A binder for this site on an ABM domain-containing protein from Rotaria has to cover a chemically mixed surface. Helices present acidic and polar side chains around a few hydrophobic ones, and a neighboring loop and strand offer basic residues and backbone groups. Any polar group that loses its water on binding needs a new partner to offset the cost.

The target sequence is: MTESDIHYIVDIYIKLESVEKVRAMLLKIVQDSRNQDGCMEYELFENLNDQSNFMFIETWGNEAAFENHSQSDHIQQASLDINSYLAKATDIKRYKYLKIPSKQLNTRNKSRFCTLF

The starting binder, a helical miniprotein of 83 residues, is: SIREKIAAFADYLAEQFAQEFADEFLEIQANAGKMTKEEGNAAIERLAEKIHEYPGGPNRESAKFIAKQMKWLLPKYTELLAQ

Here is the predicted structure of the unmutated complex.
């Protein structure tokens, strides 16, 4: 993961009676999206304090990769199918990773991070 | 069906924002057969800006995503004739 990568937090709010049905639809989005060009991370989370709320965390190598993803057939078809189950509008936020400046880093923690996979 | 998806999207816009956005979407939908590709894209961009600028409206990225869903509900005419 580099500073040039763009991170997306996508919050989705589902009517409570539809949560079980929509969960399966959202998991299929994850499966269909992970292999798209430029996708570095694509994960789905359930909010433990709000059963209506799901969150995608996505990392894309650049804006064009995200744009191509967001306009792909499977995303657009899924979005149209999900709209009637939404309790409120989907919220998409873009984030840039904030790297700790080298002079401020605590070396004992940084040097122990290794590849776990 | 496509007609059901169009009605559902209009209902979504009215429910989440205001009836005026549903009305605008339906007007664009009704006139799509007379639009060039550029005119259709411009209509989508204008709708995204209006959603974004609506009081309490979503951020620009979210508004663009919502408005771009309309692209998949427009008749193939604008895409086919523009090719």
């Amino acid at each position: 993961m580099t500073e040039s990568d763009i991170h997306y937090i996508v919050d989705i709010y589902i009517k409570l009676e539809s949560v079980e049905k929509v969960r399966a639809m959202l998991l299929k989005i994850v499966q269909d999206s992970r292999n798209q060009d430029g996708c570095m991370e694509y994960e789905l989370f359930e909010n433990l304090n709000d059963q209506s709320n799901f969150m995608f965390i996505e990392t894309w190598g650049n804006e064009a990769a995200f744009e191509n993803h967001s306009q792909s057939d499977h995303i657009q078809q899924a979005s149209l199918d999900i709209n009637s189950y939404l309790a409120k509008a989907t919220d998409i936020k873009r984030y840039k990773y904030l790297k700790i400046p080298s002079k401020q880093l605590n070396t004992r923690n940084k040097s122990r991070f290794c590849t776990l996979f | 069906s496509i007609r059901e998806k169009i009605a559902a999207f209009a209902d979504y816009l009215a429910e989440q924002f205001a009836q005026e956005f549903a009305d605008e979407f339906l007007e664009i939908q009704a006139n799509a057969g007379k639009m060039t590709k550029e005119e259709g894209n411009a209509a989508i961009e204008r709708l995204a800006e209006k959603i974004h600028e609506y009081p309490g409206g979503p951020n620009r990225e979210s508004a663009k995503f919502i408005a771009k869903q309309m692209k998949w509900l427009l008749p193939k005419y604008t895409e086919l004739l523009a090719q």

All structures here are computed, and whether a change strengthens or weakens binding is a prediction that no experiment has checked.

In the starting model, the binder's fourth helix lays E61, F65, Q69, W72 and L73 across the target, from its strand at I92 to its helix at L80. The binder's first helix reaches target D81, N83 and the loop from L86 to A89. Each mutant is made from the current lead, initially this design, and compared with it.

The first mutant combines K5D and Q16L, and is expected to hurt binding badly. In the current lead's first helix, K5 forms a salt bridge with target D81, while Q16 rests on target K88 and hydrogen bonds to the backbone of A89. Aspartate would set one acid against another, and leucine's side chain cannot hydrogen bond. The mutant has no reliable docked model, and either mutation could be responsible.

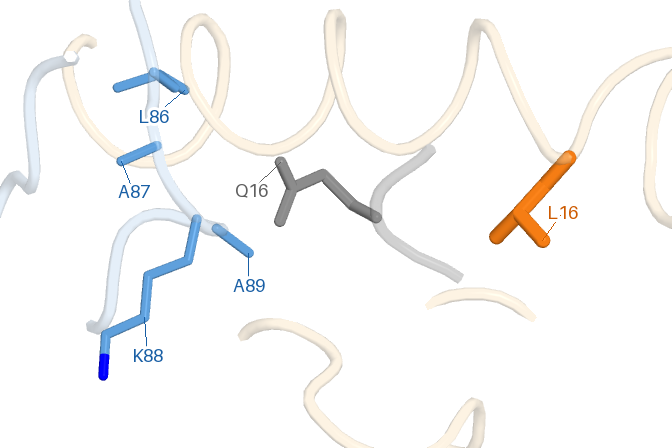
Q16L overlaid on the lead's pose near target K88 and A89, with the old side chain gray, the new one orange and target residues blue. These views use one predicted model apiece and draw its polar contacts as dashes; the discussion ignores those that don't recur across predictions.

K71A with L73A, both in the fourth helix, is also expected to hurt a great deal. Binder K71 only grazes target Q71, whereas binder L73 lies against target L80. Shortening the leucine would strip hydrophobic cover from L80, which makes it the likelier cause, but the mutations are not separated and the mutant's placement is uncertain.

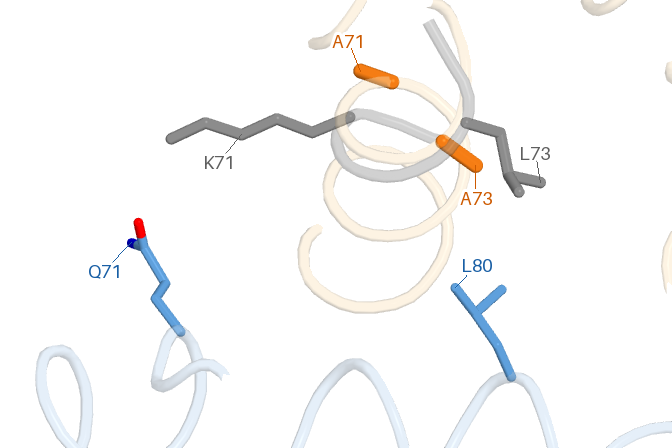
K71A and L73A overlaid on the lead's pose beside target Q71 and L80.

For Y12I with Q69H, the prediction is a large loss of binding. Binder Y12, in the first helix, covers target N83 and L86. Binder Q69, in the fourth, sits against target S79 and L80 and hydrogen bonds to N83. Isoleucine lacks the broad face of tyrosine, and histidine holds its polar atoms in a rigid ring. Both could disturb the fit around target N83, though no dependable pose emerges to show it.

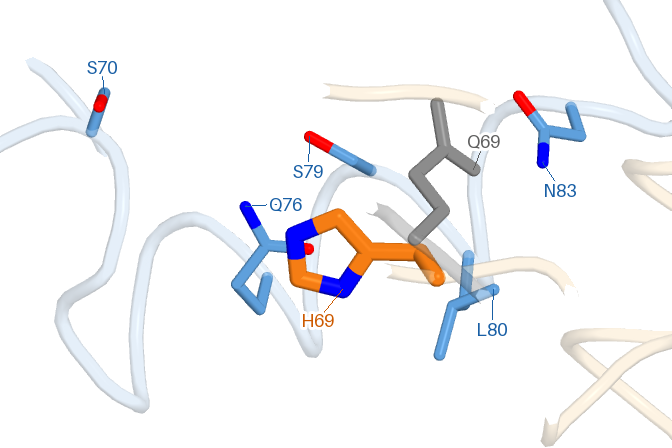
Q69H overlaid on the lead's pose among target S79, L80 and N83.

Changing the same positions to Y12D and Q69L is expected to hurt severely. Aspartate would bring a charge to where the binder's ring meets hydrophobic target L86, and leucine would give up the hydrogen bond to target N83. Again the mutant does not dock convincingly, and the blame cannot be divided.

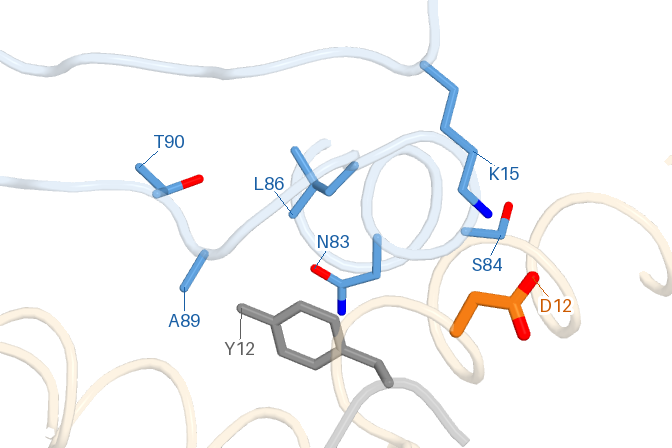
Y12D overlaid on the lead's pose near target N83, L86 and A89.

F65M with Q69L should also hurt heavily, according to the calculation. Binder F65 spans target I75 and S79 in the helix and I92 in the strand. Methionine keeps the hydrophobic character but loses the flat ring, while leucine removes the amide one helical turn away. With no trustworthy complex to inspect, the pair suggests only that hydrophobic side chains as such are not enough here.

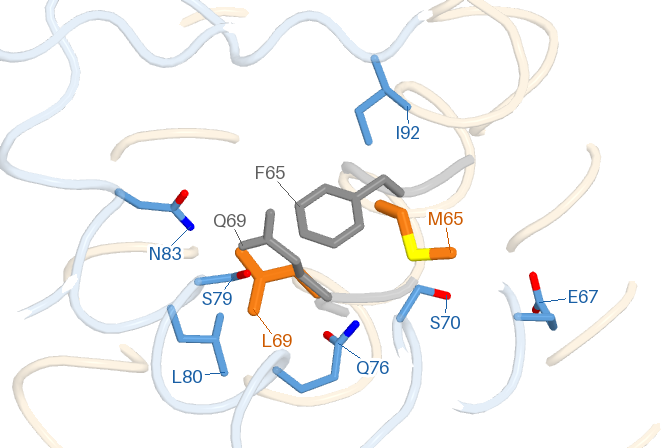
F65M and Q69L overlaid on the lead's pose near target S79, L80, N83 and I92.

N59L is expected to help. In the loop before the binder's fourth helix, asparagine hydrogen bonds to the backbone of target I92. Leucine instead leans on target K93, whose long hydrocarbon stem can accommodate a nonpolar neighbor. Nearby, binder E61 gains a salt bridge with target R94 and binder S62 a hydrogen bond to the backbone of target T90. These gains may outweigh the costs, which include binder Q69 losing its bond to target N83 and binder K64 approaching the like charge of R94. This mutant becomes the current lead.

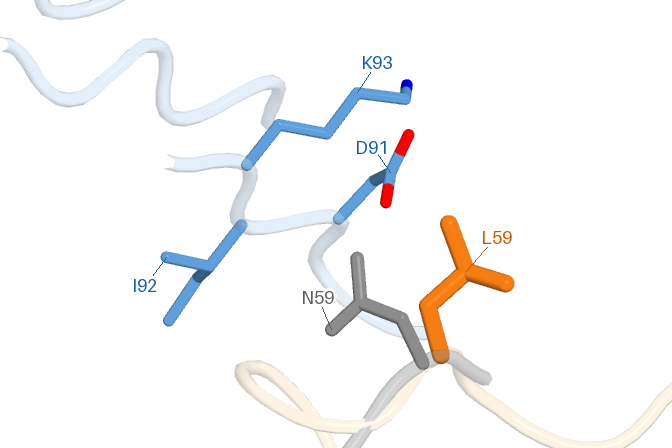
N59L beside target D91, I92 and K93.

W72Y is expected to make little difference. In the fourth helix, tryptophan hydrogen bonds to target D73 and lies over Q76, Q77 and L80. Tyrosine keeps the packing on Q76 and L80 and makes its hydrogen bond to Q77. Either aromatic ring with a polar group seems to suit this partly polar patch. The current lead keeps W72.

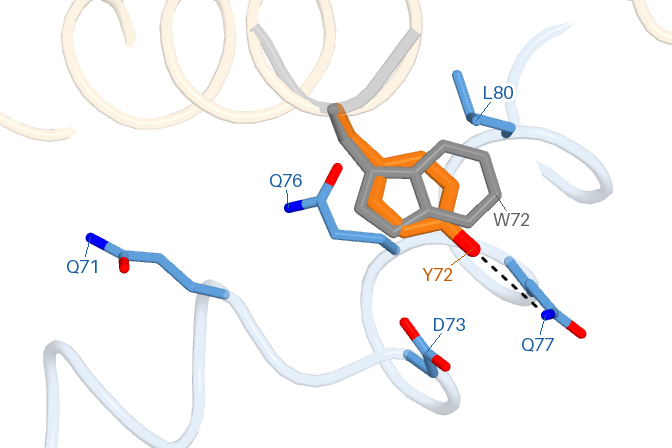
W72Y near target D73, Q76, Q77 and L80.

With E61R, binding is predicted to suffer greatly. Binder E61, near the start of the fourth helix, rests on target I92 and R94 and pairs with the charge of R94, although it is also near acidic target E67. Arginine might suit E67, but it would confront R94 with another positive charge. That explanation is tentative, since the mutant finds no well-defined position.

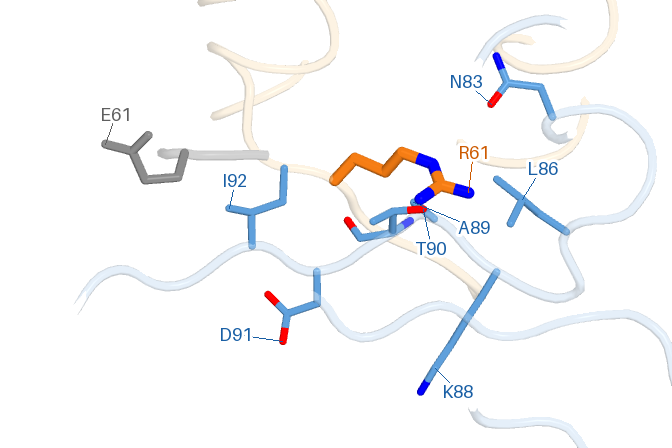
E61R overlaid on the lead's pose near target T90, D91 and I92.

Q69H, now on its own, is expected to hurt sharply. In the current lead, binder Q69 hydrogen bonds to target S79 and touches L80. Histidine can hydrogen bond too, but its shorter, stiffer side chain may not reach the same way. No credible pose results, so this mutation is damaging even with binder Y12 intact.

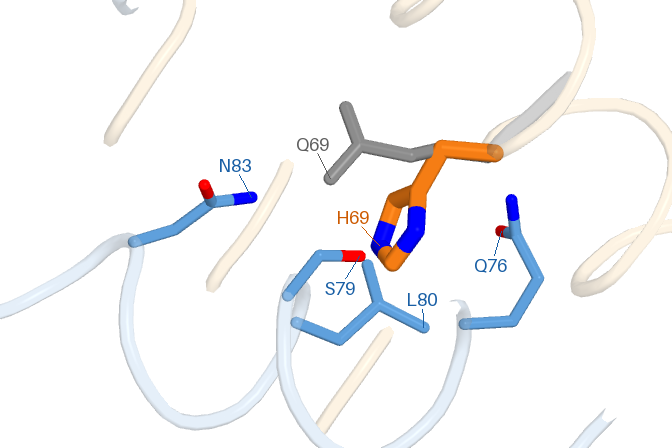
Q69H overlaid on the lead's pose near target Q76, S79 and L80.

Together, E15K and Q29M are expected to help. Binder E15, in the first helix, only brushes target K15, and the replacement lysine has no lasting contact with the target. Position 29, in the binder's second helix, has none before or after. The contacts do not explain the gain, and neither mutation can be credited alone. Both are carried into the current lead.

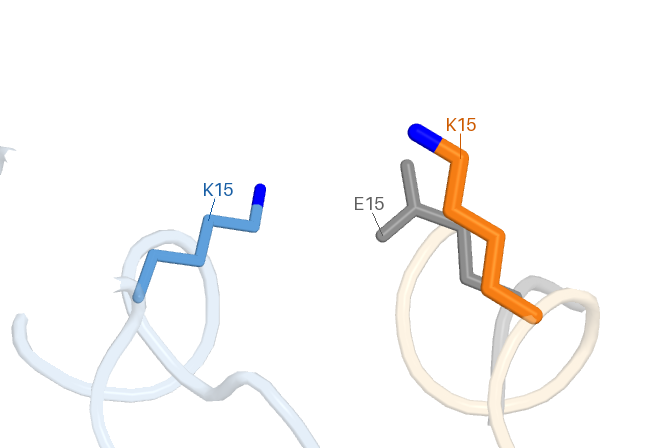
The binder's E15K mutation near target K15.

A large penalty is predicted for E61L. Leucine could in principle continue glutamate's packing against target I92 and would avoid the like charge of target E67, but it cannot pair with target R94. The mutant has no reliable pose. Since a neutral replacement also fares badly, repulsion from R94 is unlikely to be the whole story at this position.

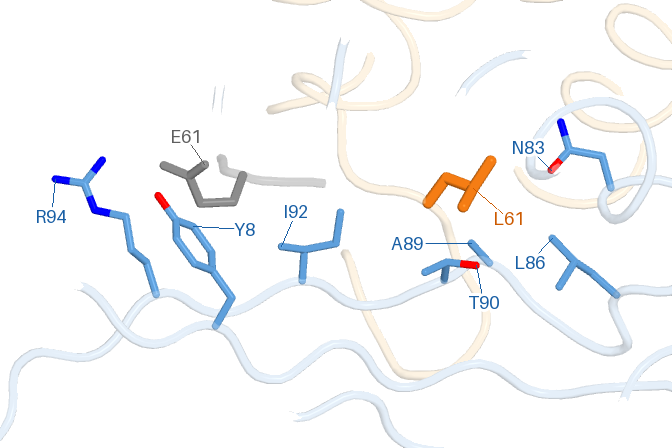
E61L overlaid on the lead's pose near target Y8, I92 and R94.

E61R, repeated with K15 and M29 in the binder, is again expected to hurt badly. It removes the same salt bridge to target R94 and again leaves the docking uncertain. Those two mutations evidently do not make arginine acceptable here.

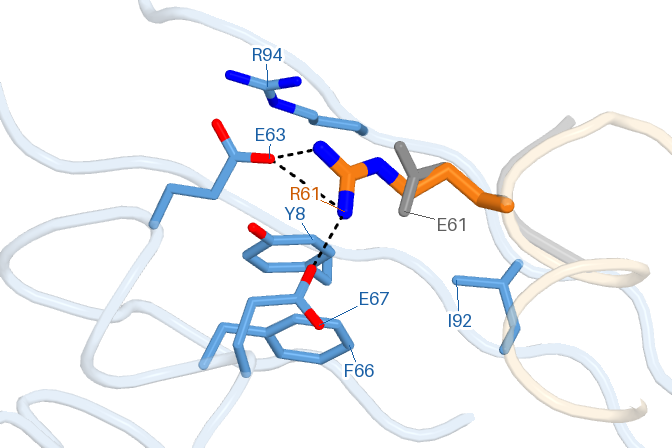
E61R near target E63, E67, I92 and R94.

By itself, F65M is expected to hurt. The binder's phenylalanine now touches target S70, I75, S79 and I92, while methionine retains only I92. The narrower, more flexible chain apparently cannot bridge the target's strand and helix as the ring does. The current lead keeps F65.

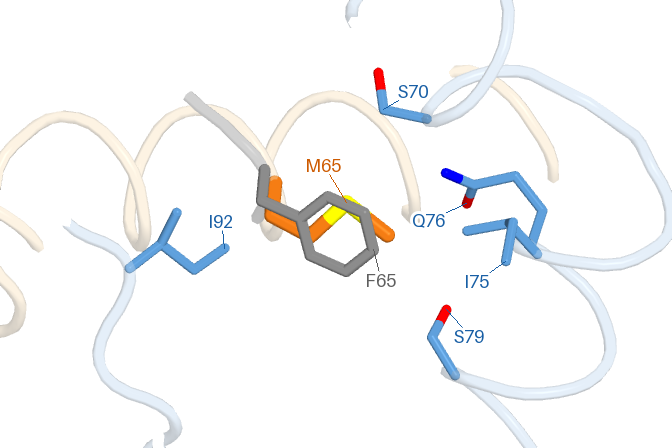
F65M among target S70, I75, S79 and I92.

The reversion L59N is expected to help. Leucine's contact with target K93 goes, and asparagine hydrogen bonds to the backbone of target I92 and also to D91, a bond absent from the starting model. Binder E61 gains packing on target Y8 but loses its salt bridge to R94, and the bonds from binder S62 to target T90 and from binder Q69 to target Q76 disappear.

Each direction of this swap is thus favored once, so the preference may depend on the rest of the binder, which now carries K15 and M29. The added bond to target D91 is a plausible reason for this gain. The mutant becomes the current lead.

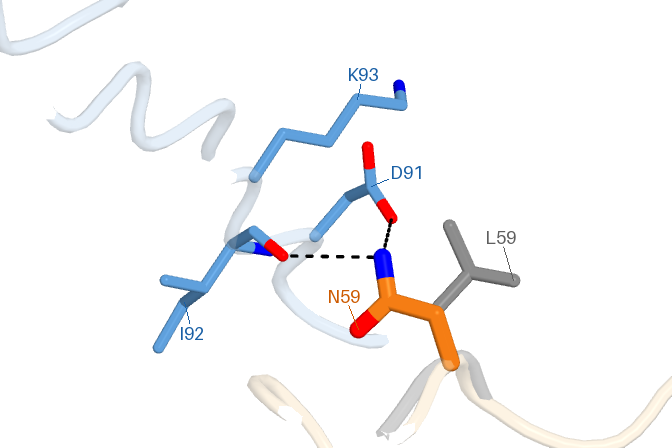
L59N beside target D91, I92 and K93.

On this background, E61R is still expected to hurt greatly. This time the new contacts can be read: arginine forms salt bridges with target E63 and E67 and stays on I92. However, it gives up glutamate's packing on target Y8 and R94 and lies near the positive charge of R94, while binder K68 loses its packing on target S70. New salt bridges do not guarantee a better interface. Because glutamate is preferred even in a lead without the R94 salt bridge, its shape and polarity together probably matter.

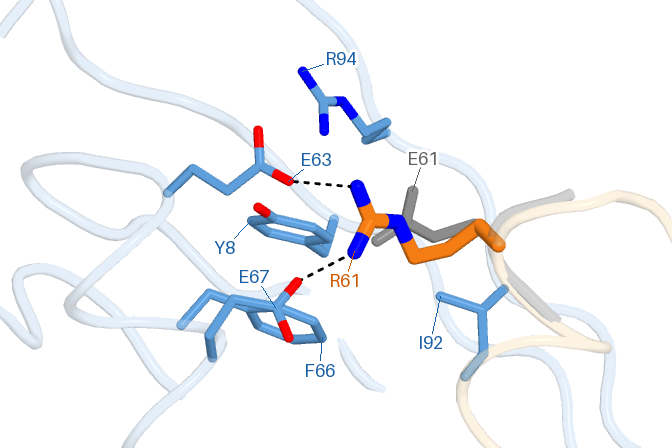
E61R among target Y8, E63, E67, I92 and R94.

The calculation expects Q69W to hurt considerably. Tryptophan keeps glutamine's hydrogen bond to target S79 and contact with L80, and adds packing on S79 and N83. Binder E61 even regains its salt bridge to target R94. But binder F65 comes away from target I75 and S79, and binder K64 loses a salt bridge to target E67. The bulky ring probably displaces its neighbors. Taken with histidine, this suggests that the position needs a slim, flexible side chain.

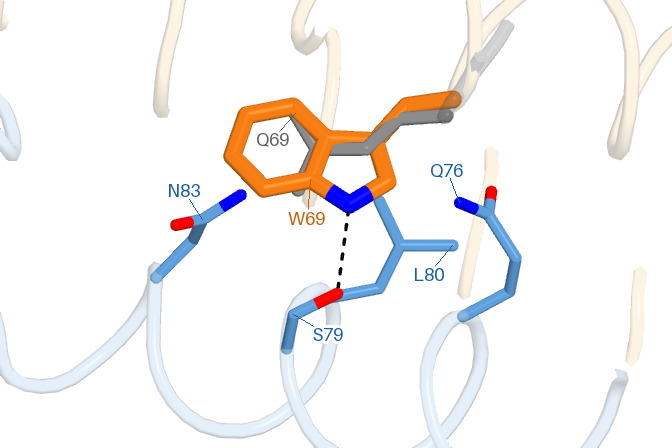
Q69W near target Q76, S79, L80 and N83.

Q16V with W72N is expected to hurt by a wide margin. Valine touches target K88 and A89 but cannot make glutamine's hydrogen bond to the A89 backbone. Asparagine contacts target Q76 and bonds to its backbone, but abandons tryptophan's contacts with D73, Q77 and L80. Binder K5 moves onto target L80, while binder F9 leaves it, E61 leaves target Y8 and K64 loses target E67. Both mutations remove useful chemistry, and their shares of the loss are unknown.

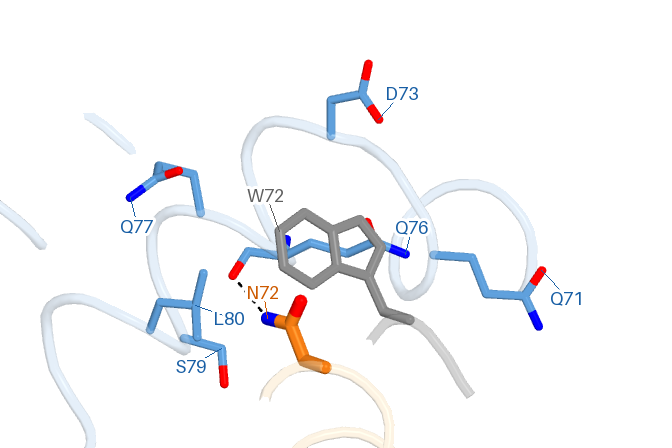
W72N near target D73, Q76, Q77 and L80.

The best design is the lead obtained with L59N: SIREKIAAFADYLAKQFAQEFADEFLEIMANAGKMTKEEGNAAIERLAEKIHEYPGGPNRESAKFIAKQMKWLLPKYTELLAQ

Its interface is modelled with confidence, and it is predicted to bind far better than the start. With position 59 restored, it differs only by E15K and Q29M. Neither residue steadily touches the target, so any benefit is presumably indirect.

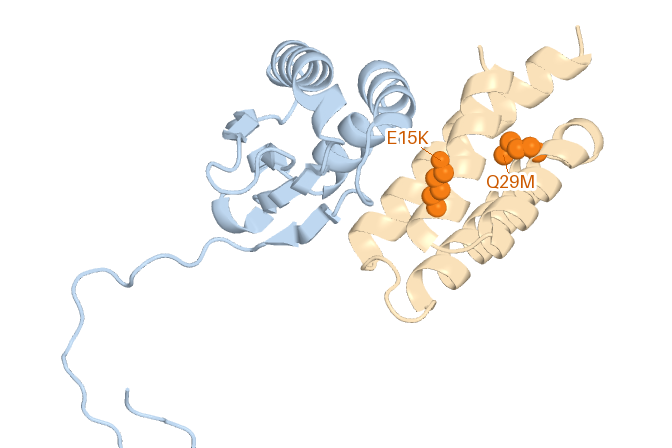
The final complex, with the target pale blue, the binder pale orange and the side chains that differ from the start as orange spheres.

The predictions favor a binder that holds the target's strand and helix together. The clearest preferences are in the binder's fourth helix: glutamate at 61 against target Y8, I92 and R94, phenylalanine at 65 reaching from I75 to I92, and a slender glutamine at 69 bonding to S79. Binder position 72 accepts tryptophan or tyrosine over target Q76 and L80. Asparagine at binder position 59 suits target D91 and the I92 backbone in the final design, although leucine is favored in the starting one.

The evidence is less direct for binder K5 pairing with target D81, Y12 covering N83 and L86, Q16 bonding to the A89 backbone and L73 covering L80. These are altered only in double mutants, all predicted to bind much more weakly, so keeping them is the cautious choice. The predictions argue against arginine or leucine at binder position 61, methionine at 65 and histidine or tryptophan at 69, and against adding a local contact at the expense of the packing around it.